The starting design is an 86-residue helical minibinder aimed at a bacterial YdhG-like domain-containing protein. It rests its first and fourth helices against a set of target strands and the loops around them.

Target: MNADVTAYIDAIDRPWQAEICQHLRQVIYQVVPDIEERMQYGKPHYKKKGKYVCLFNAAKSWVGFTIFNAQTLQAPDGFFEPGGSPDRQTIKILAGQTVDYKLVATLLQEAARTL

Starting design: SIIEKLDIAQEMLKIYFEINDDKKLHKYAKIFVENAEKLFKKDPKEVKKFDDMYNILALYADFSEDKKSGKKYAKIFYEIAQKLKQ

Folding the sequences together gives this model.
Amino acid sequence: MNADVTAYIDAIDRPWQAEICQHLRQVIYQVVPDIEERMQYGKPHYKKKGKYVCLFNAAKSWVGFTIFNAQTLQAPDGFFEPGGSPDRQTIKILAGQTVDYKLVATLLQEAARTL
Amino acid sequence: SIIEKLDIAQEMLKIYFEINDDKKLHKYAKIFVENAEKLFKKDPKEVKKFDDMYNILALYADFSEDKKSGKKYAKIFYEIAQKLKQ
């Protein structure tokens, strides 16, 4: 696991954001065990074979999770933030919100499968 | 020069994403995209040096408090990047 991403998560002030980011990191590795993990633009980014798979961001009052190669993903209405491009979709996670990590894993598996 | 402005704006965007400064992100996203449009008209191949700026601008669009401006700048650079594909 990348030490700079560990430091990023450890530096998150709000425990609920740190918990979600850590769980997202675990799901990413479960889905793509040989994922390339690194810090880019101050946020953890994930690539497979040089192509973006996902990223997460502990924003000021929420956690964002972006999935790339998202053209064919099937998600419930309202799961992704509106206005995303076909090749990237973002999940906005607010404080107190229950995260469906099984759905996240399913969506990641589909996005990574065709890379 | 245009390229120097793009280099500076790129570095400033990276810095301000690390500290989540939305006002500065807006400022440098605007500077970057305006100069990327100018460079595209003068020397389109040079814009390829900045290809991973699409990801930075899309991050701004996704996470900005001002989503309207974020989407505007990300769309402009996305269209430039699409025209440069071979």

The structures and binding outcomes here are all computed predictions, plausible but never measured.

From binder helix 1, Lys14 and Phe17 lie against target Tyr41. On helix 4, Asn55 hydrogen-bonds to target His45 and Arg88, Asp62 forms a salt bridge with that arginine, and Leu59 and Phe63 cover target Leu55. Each design below mutates the template, meaning the best design so far.

## Design 1: Phe17Trp/Asn55Gln

Binder Phe17 touches target Tyr41 and Lys43, while Asn55 bonds to target His45 and Arg88. The Phe17Trp/Asn55Gln variant shows poorer predicted binding. Its placement is too uncertain to read contacts from, and neither mutation can be blamed alone.

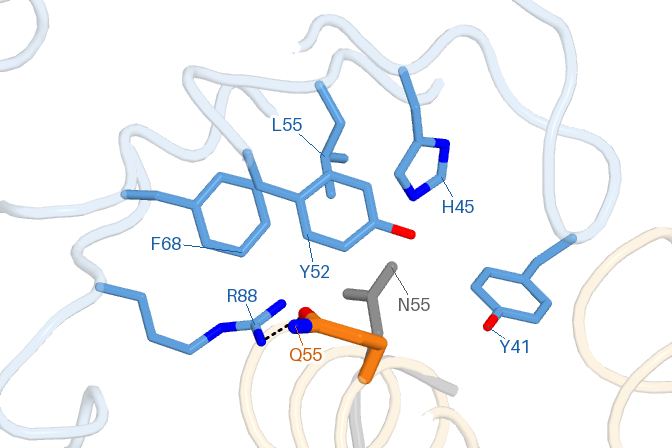
Asn55Gln, with the old side chain gray, the new one orange and target residues, including His45 and Arg88, blue. The close-ups each come from a single predicted structure, whose polar contacts are dashed; some don't hold up in repeat predictions, and the text doesn't count them.

## Design 2: Ala58Gly

Ala58, on binder helix 4, leans on target Arg88. The Ala58Gly variant is predicted to engage the target far more strongly than the template does. The backbone at 58 now hydrogen-bonds to Arg88, and binder Leu59 reaches target Lys43. Losing the methyl group probably lets the helix settle closer. This becomes the template.

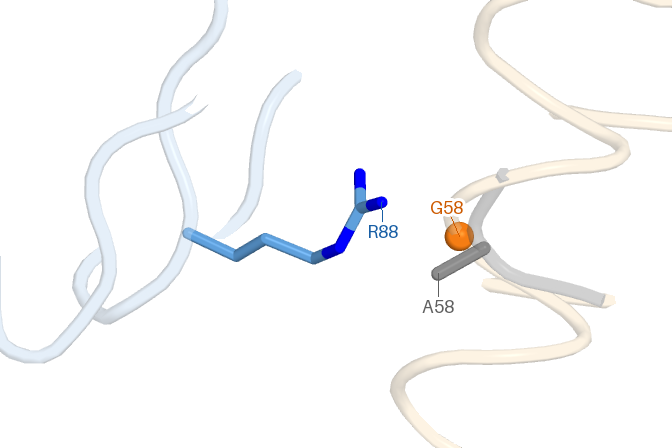
Ala58Gly beside target Arg88.

## Design 3: Gln82Lys

Gln82, on binder helix 5, only grazes target Asp87. With Gln82Lys, predicted affinity is about the same. The lysine finds no lasting partner despite the nearby negative charge, suggesting a peripheral position. The template stays.

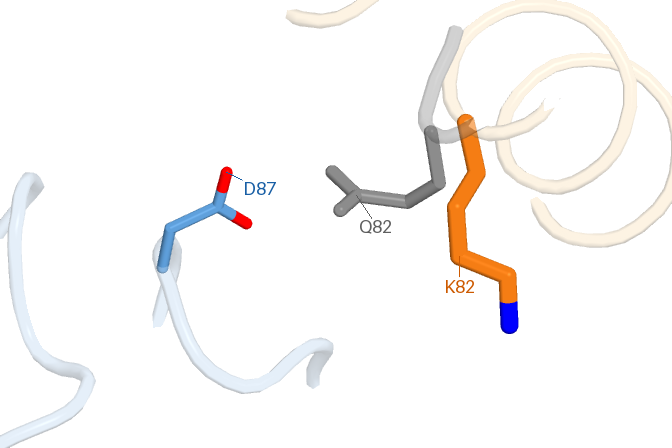
Gln82Lys near target Asp87.

## Design 4: Phe17Leu

In the template, binder Phe17 rests on target Tyr41. The Phe17Leu variant shows better predicted binding. Leucine keeps that contact and adds a backbone hydrogen bond to target Lys43, which binder Phe63 now touches too. A smaller hydrophobic side chain may fit this loop more comfortably. Leu17 joins Gly58 in the template.

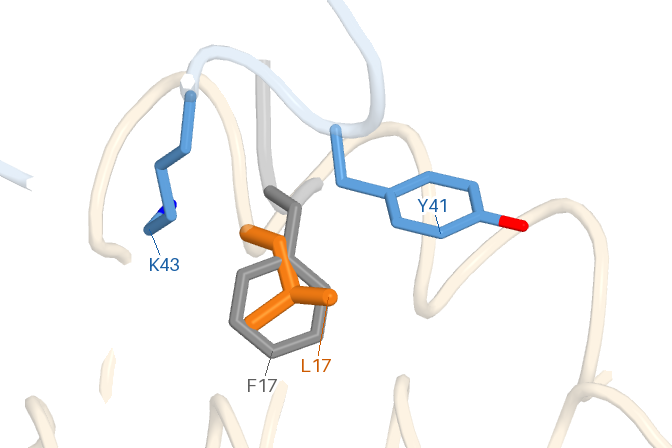
Phe17Leu with target Tyr41 and Lys43.

## Design 5: Phe63Tyr/Tyr78Thr

Binder Phe63 sits among target Lys43, Leu55, Asn57, Trp62 and Gly64, while Tyr78 on helix 5 covers target Ser85 and Pro86. The double variant is expected to bind about as strongly as the template, which stays. Tyr63 trades target Leu55 and Gly64 for Ala59, and Thr78 just brushes Ser85. Keeping a ring at 63 may be enough, though the mutations could offset each other.

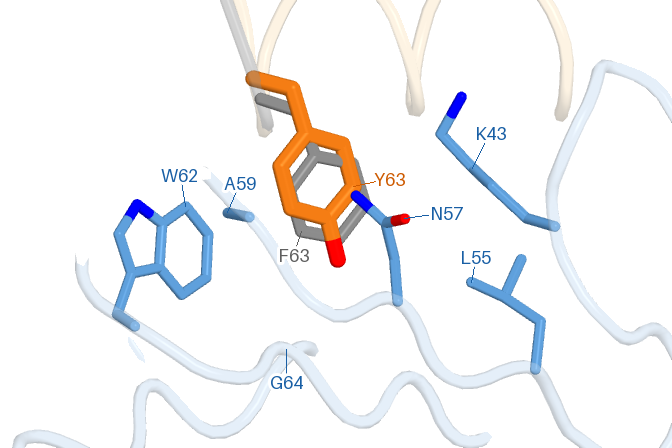
Phe63Tyr among target Lys43, Asn57, Ala59 and Trp62.

## Design 6: Phe63Ser

Here a small polar serine replaces the binder ring lying between target Leu55 and Trp62. Computed affinity slips. Ser63 makes only glancing contact with target Asn57 and Trp62, presumably leaving the patch uncovered, and new hydrogen bonds elsewhere do not appear to compensate.

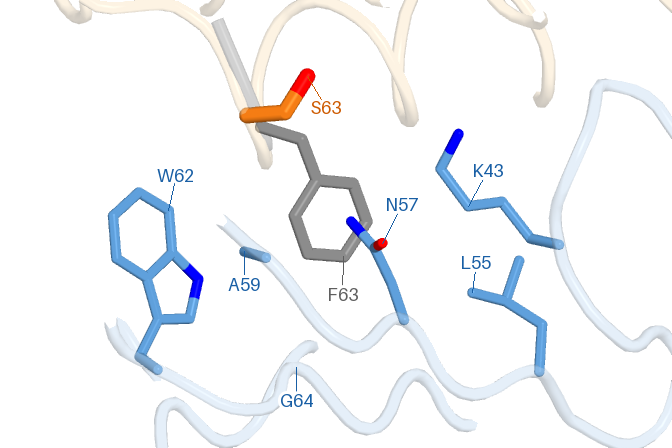
Phe63Ser with target Leu55, Asn57 and Trp62.

## Design 7: Asn55Ser

Binder Asn55 bonds to target His45 and Arg88 while nestling against Tyr52 and Phe68. The Asn55Ser variant shows much poorer modelled binding. Both hydrogen bonds disappear, as does the one from binder Gly58 to Arg88. Serine is polar too, but seems too short to bridge these partners.

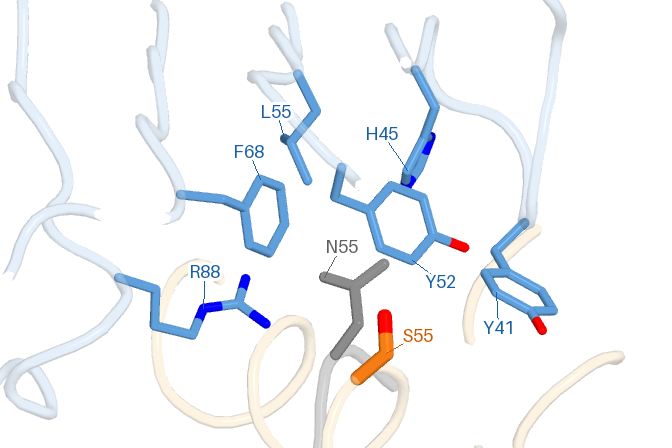
Asn55Ser among target His45, Tyr52, Phe68 and Arg88.

## Design 8: Phe63Gln/Lys67Val

Binder Phe63 presses on the patch around target Trp62, a residue that Lys67 on helix 5 scarcely reaches. The double variant is predicted to engage less strongly than the template. Gln63 only skims the patch, and Val67 has no stable contact. Given the serine result, the missing ring is the likelier cause, although this pair cannot establish that.

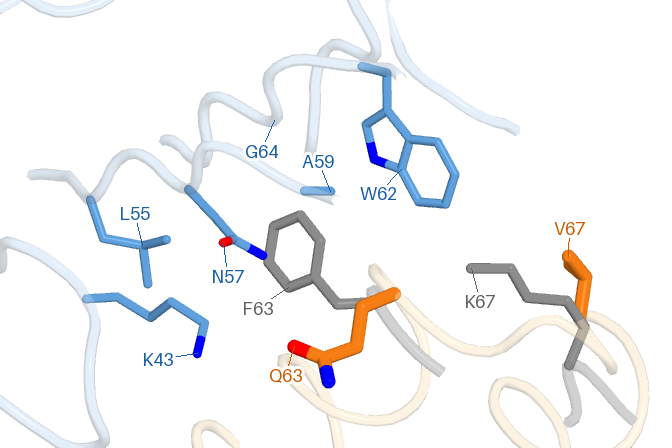
Phe63Gln/Lys67Val near target Lys43, Asn57 and Trp62.

## Design 9: Lys14Tyr/Tyr54Trp

Binder Lys14 lies on target Tyr41, and Tyr54 on helix 4 meets target Phe68. With both enlarged, predicted affinity drops. The new rings keep the same partners, but binder Gly58 loses its bond to target Arg88 and Asp62 its packing against target Thr90. Extra bulk at either site may nudge helix 4 out of place.

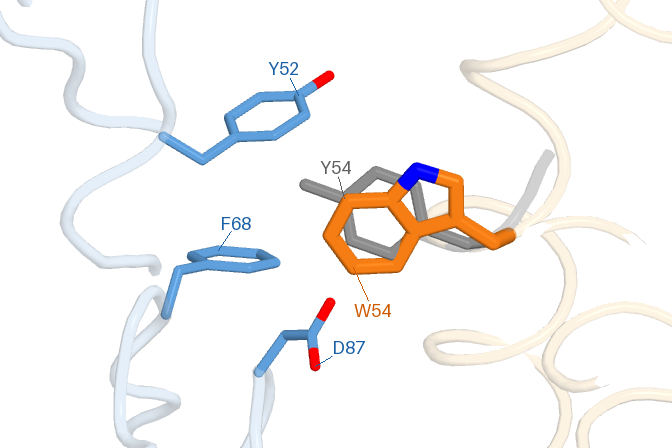
Tyr54Trp with target Tyr52, Phe68 and Asp87.

## Design 10: Leu17Asp

Binder Leu17 offers target Tyr41 a nonpolar surface and bonds through its backbone to Lys43. The Leu17Asp variant shows far poorer predicted binding. Aspartate hydrogen-bonds to the target backbone at Tyr41 and Gly42, but binder Lys14 and Glu18 lose their packing on that loop. The new bonds probably cannot repay the cost of shifting helix 1 and partly burying a charge.

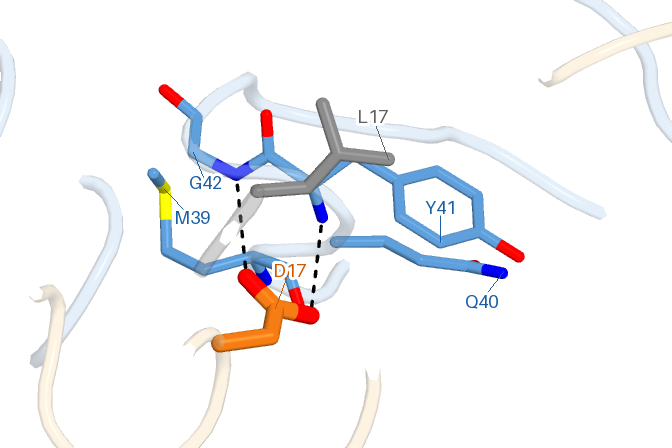
Leu17Asp near target Gln40, Tyr41 and Gly42, with the old binder laid onto the new pose.

## Design 11: Asn55Met/Phe63Ala

Binder Asn55 links target His45 and Arg88, and Phe63 covers the patch by target Trp62. This variant is expected to engage far less strongly than the template. Methionine touches target Tyr41, Tyr52 and Phe68 but makes neither hydrogen bond, while alanine hardly reaches its patch. Both losses plausibly contribute.

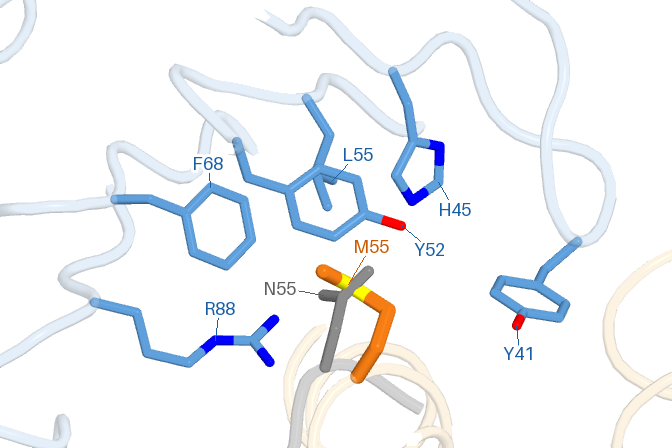
Asn55Met among target Tyr41, His45, Tyr52, Phe68 and Arg88.

## Design 12: Ile56Gln

Ile56, on binder helix 4, sits against target Tyr41. With glutamine there, modelled affinity is roughly preserved. Gln56 keeps the contact and adds a hydrogen bond to the tyrosine, perhaps just enough to offset taking an amide out of water. The template keeps isoleucine.

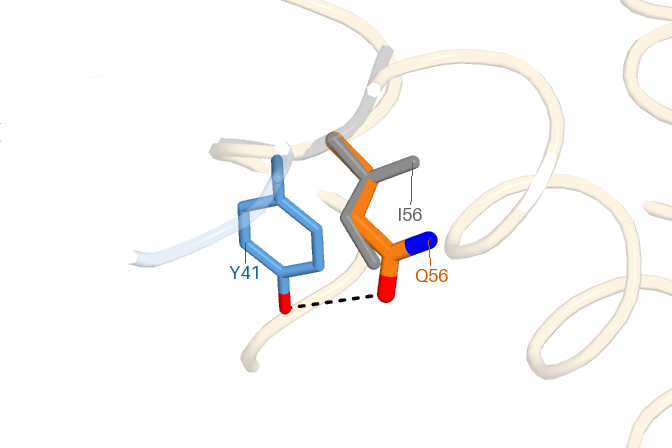
Ile56Gln beside target Tyr41.

## Design 13: Asn55Tyr

This mutation puts a large ring where binder Asn55 bridges target His45 and Arg88. The variant shows much poorer computed binding. Tyr55 touches several target rings and still bonds to His45, but the Arg88 bond is gone, and binder Asp52 loses hold of target Tyr52. Extra packing seems a poor substitute for a compact polar fit.

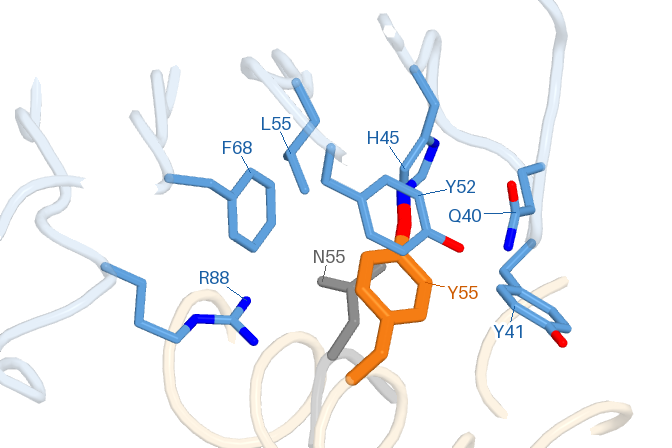
Asn55Tyr with target Tyr41, His45, Tyr52 and Arg88.

## Design 14: Asn55Val/Gln82Asn

Valine replaces the same bridging Asn55, and asparagine shortens binder Gln82 at the fringe of target Asp87. Predicted affinity falls. Val55 lies against the target's aromatic residues and bonds to Arg88 through its backbone, but has no bond to His45. That loss is a plausible cause, though the two mutations are not separated. Asn82 makes no consistent contact.

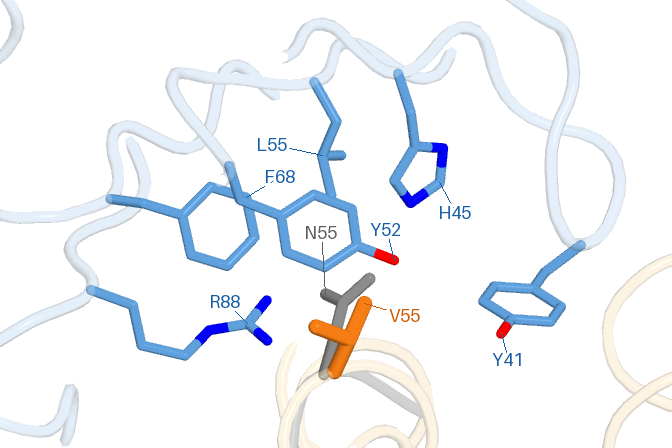
Asn55Val among target His45, Tyr52, Phe68 and Arg88.

## Design 15: Phe63Lys

Binder Phe63 counts target Lys43, Leu55 and Trp62 among its neighbours. The Phe63Lys variant shows far poorer predicted binding. Only a faint touch on Trp62 remains. A positive charge probably suits this partly nonpolar patch badly, especially with target Lys43 nearby.

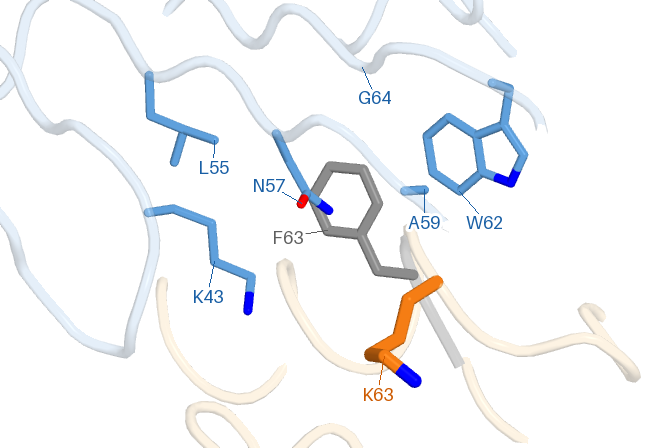
Phe63Lys near target Lys43, Leu55 and Trp62.

## Design 16: Asp52Gly

Asp52, on binder helix 4, hydrogen-bonds to target Tyr41 and Tyr52. The glycine variant is predicted to engage less strongly than the template. With no side chain, it holds neither tyrosine, which likely explains the decline. Glycine may also loosen the helix.

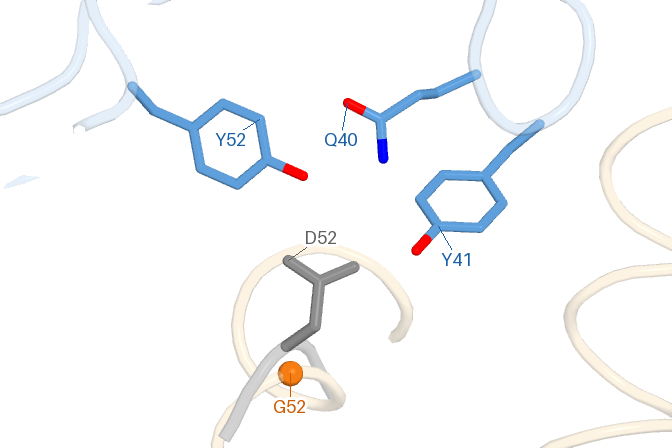
Asp52Gly with target Gln40, Tyr41 and Tyr52.

## Design 17: Glu18Val/Tyr54Glu

Glu18, on binder helix 1, lies along target Tyr41 and Gly42, and binder Tyr54 touches target Phe68. With Glu18Val/Tyr54Glu, predicted affinity climbs, and both mutations are kept. Val18 stays on Tyr41, but Glu54 sits near the like charge of target Asp87, and binder Gly58 loses its bond to Arg88. These contacts do not explain the gain, and neither mutation can be credited alone.

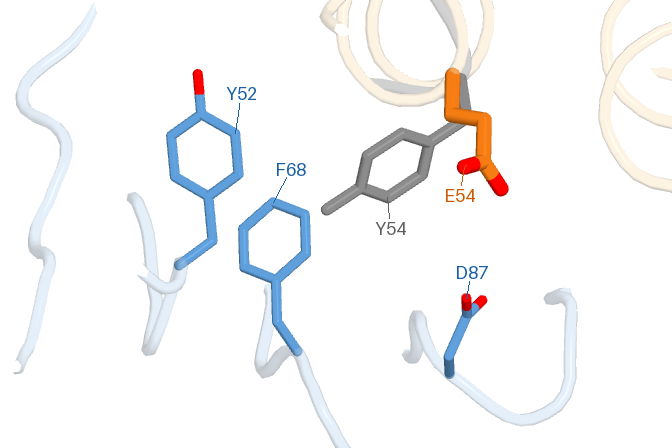
Tyr54Glu near target Tyr52, Phe68 and Asp87.

## What the target wants

The best design overall is Design 17, which carries Phe17Leu/Glu18Val/Tyr54Glu/Ala58Gly. It is predicted to bind far better than the start, with a confidently modelled interface.

Final design: SIIEKLDIAQEMLKIYLVINDDKKLHKYAKIFVENAEKLFKKDPKEVKKFDDMENILGLYADFSEDKKSGKKYAKIFYEIAQKLKQ

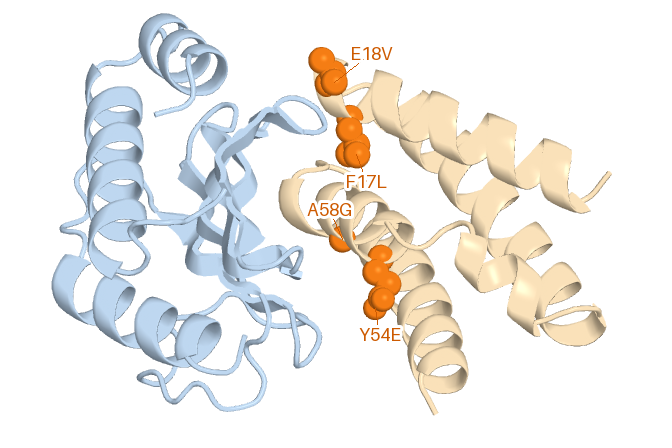
The final complex, with the target pale blue, the binder pale orange and side chains that differ from the start as orange spheres.

The predictions favor a binder whose helix 4 sits close and combines a polar anchor with an aromatic one. Asn55 bridges target His45 and Arg88, and every design replacing it fares worse. Position 63 prefers a ring against target Trp62 and its neighbours: phenylalanine, or possibly tyrosine. Binder Asp52 holds two target tyrosines, and glycine does much better than alanine at 58. The salt bridge from binder Asp62 to Arg88 persists, though no mutation tests it.

Around target Tyr41, the predictions favor modest nonpolar side chains, especially leucine at binder position 17, while 56 tolerates glutamine. Val18 and Glu54 are supported only as a pair, and position 82 seems to matter little. The changes to avoid are aspartate at 17, small or charged residues at 63, and stripping away the polar side chains at 52 and 55.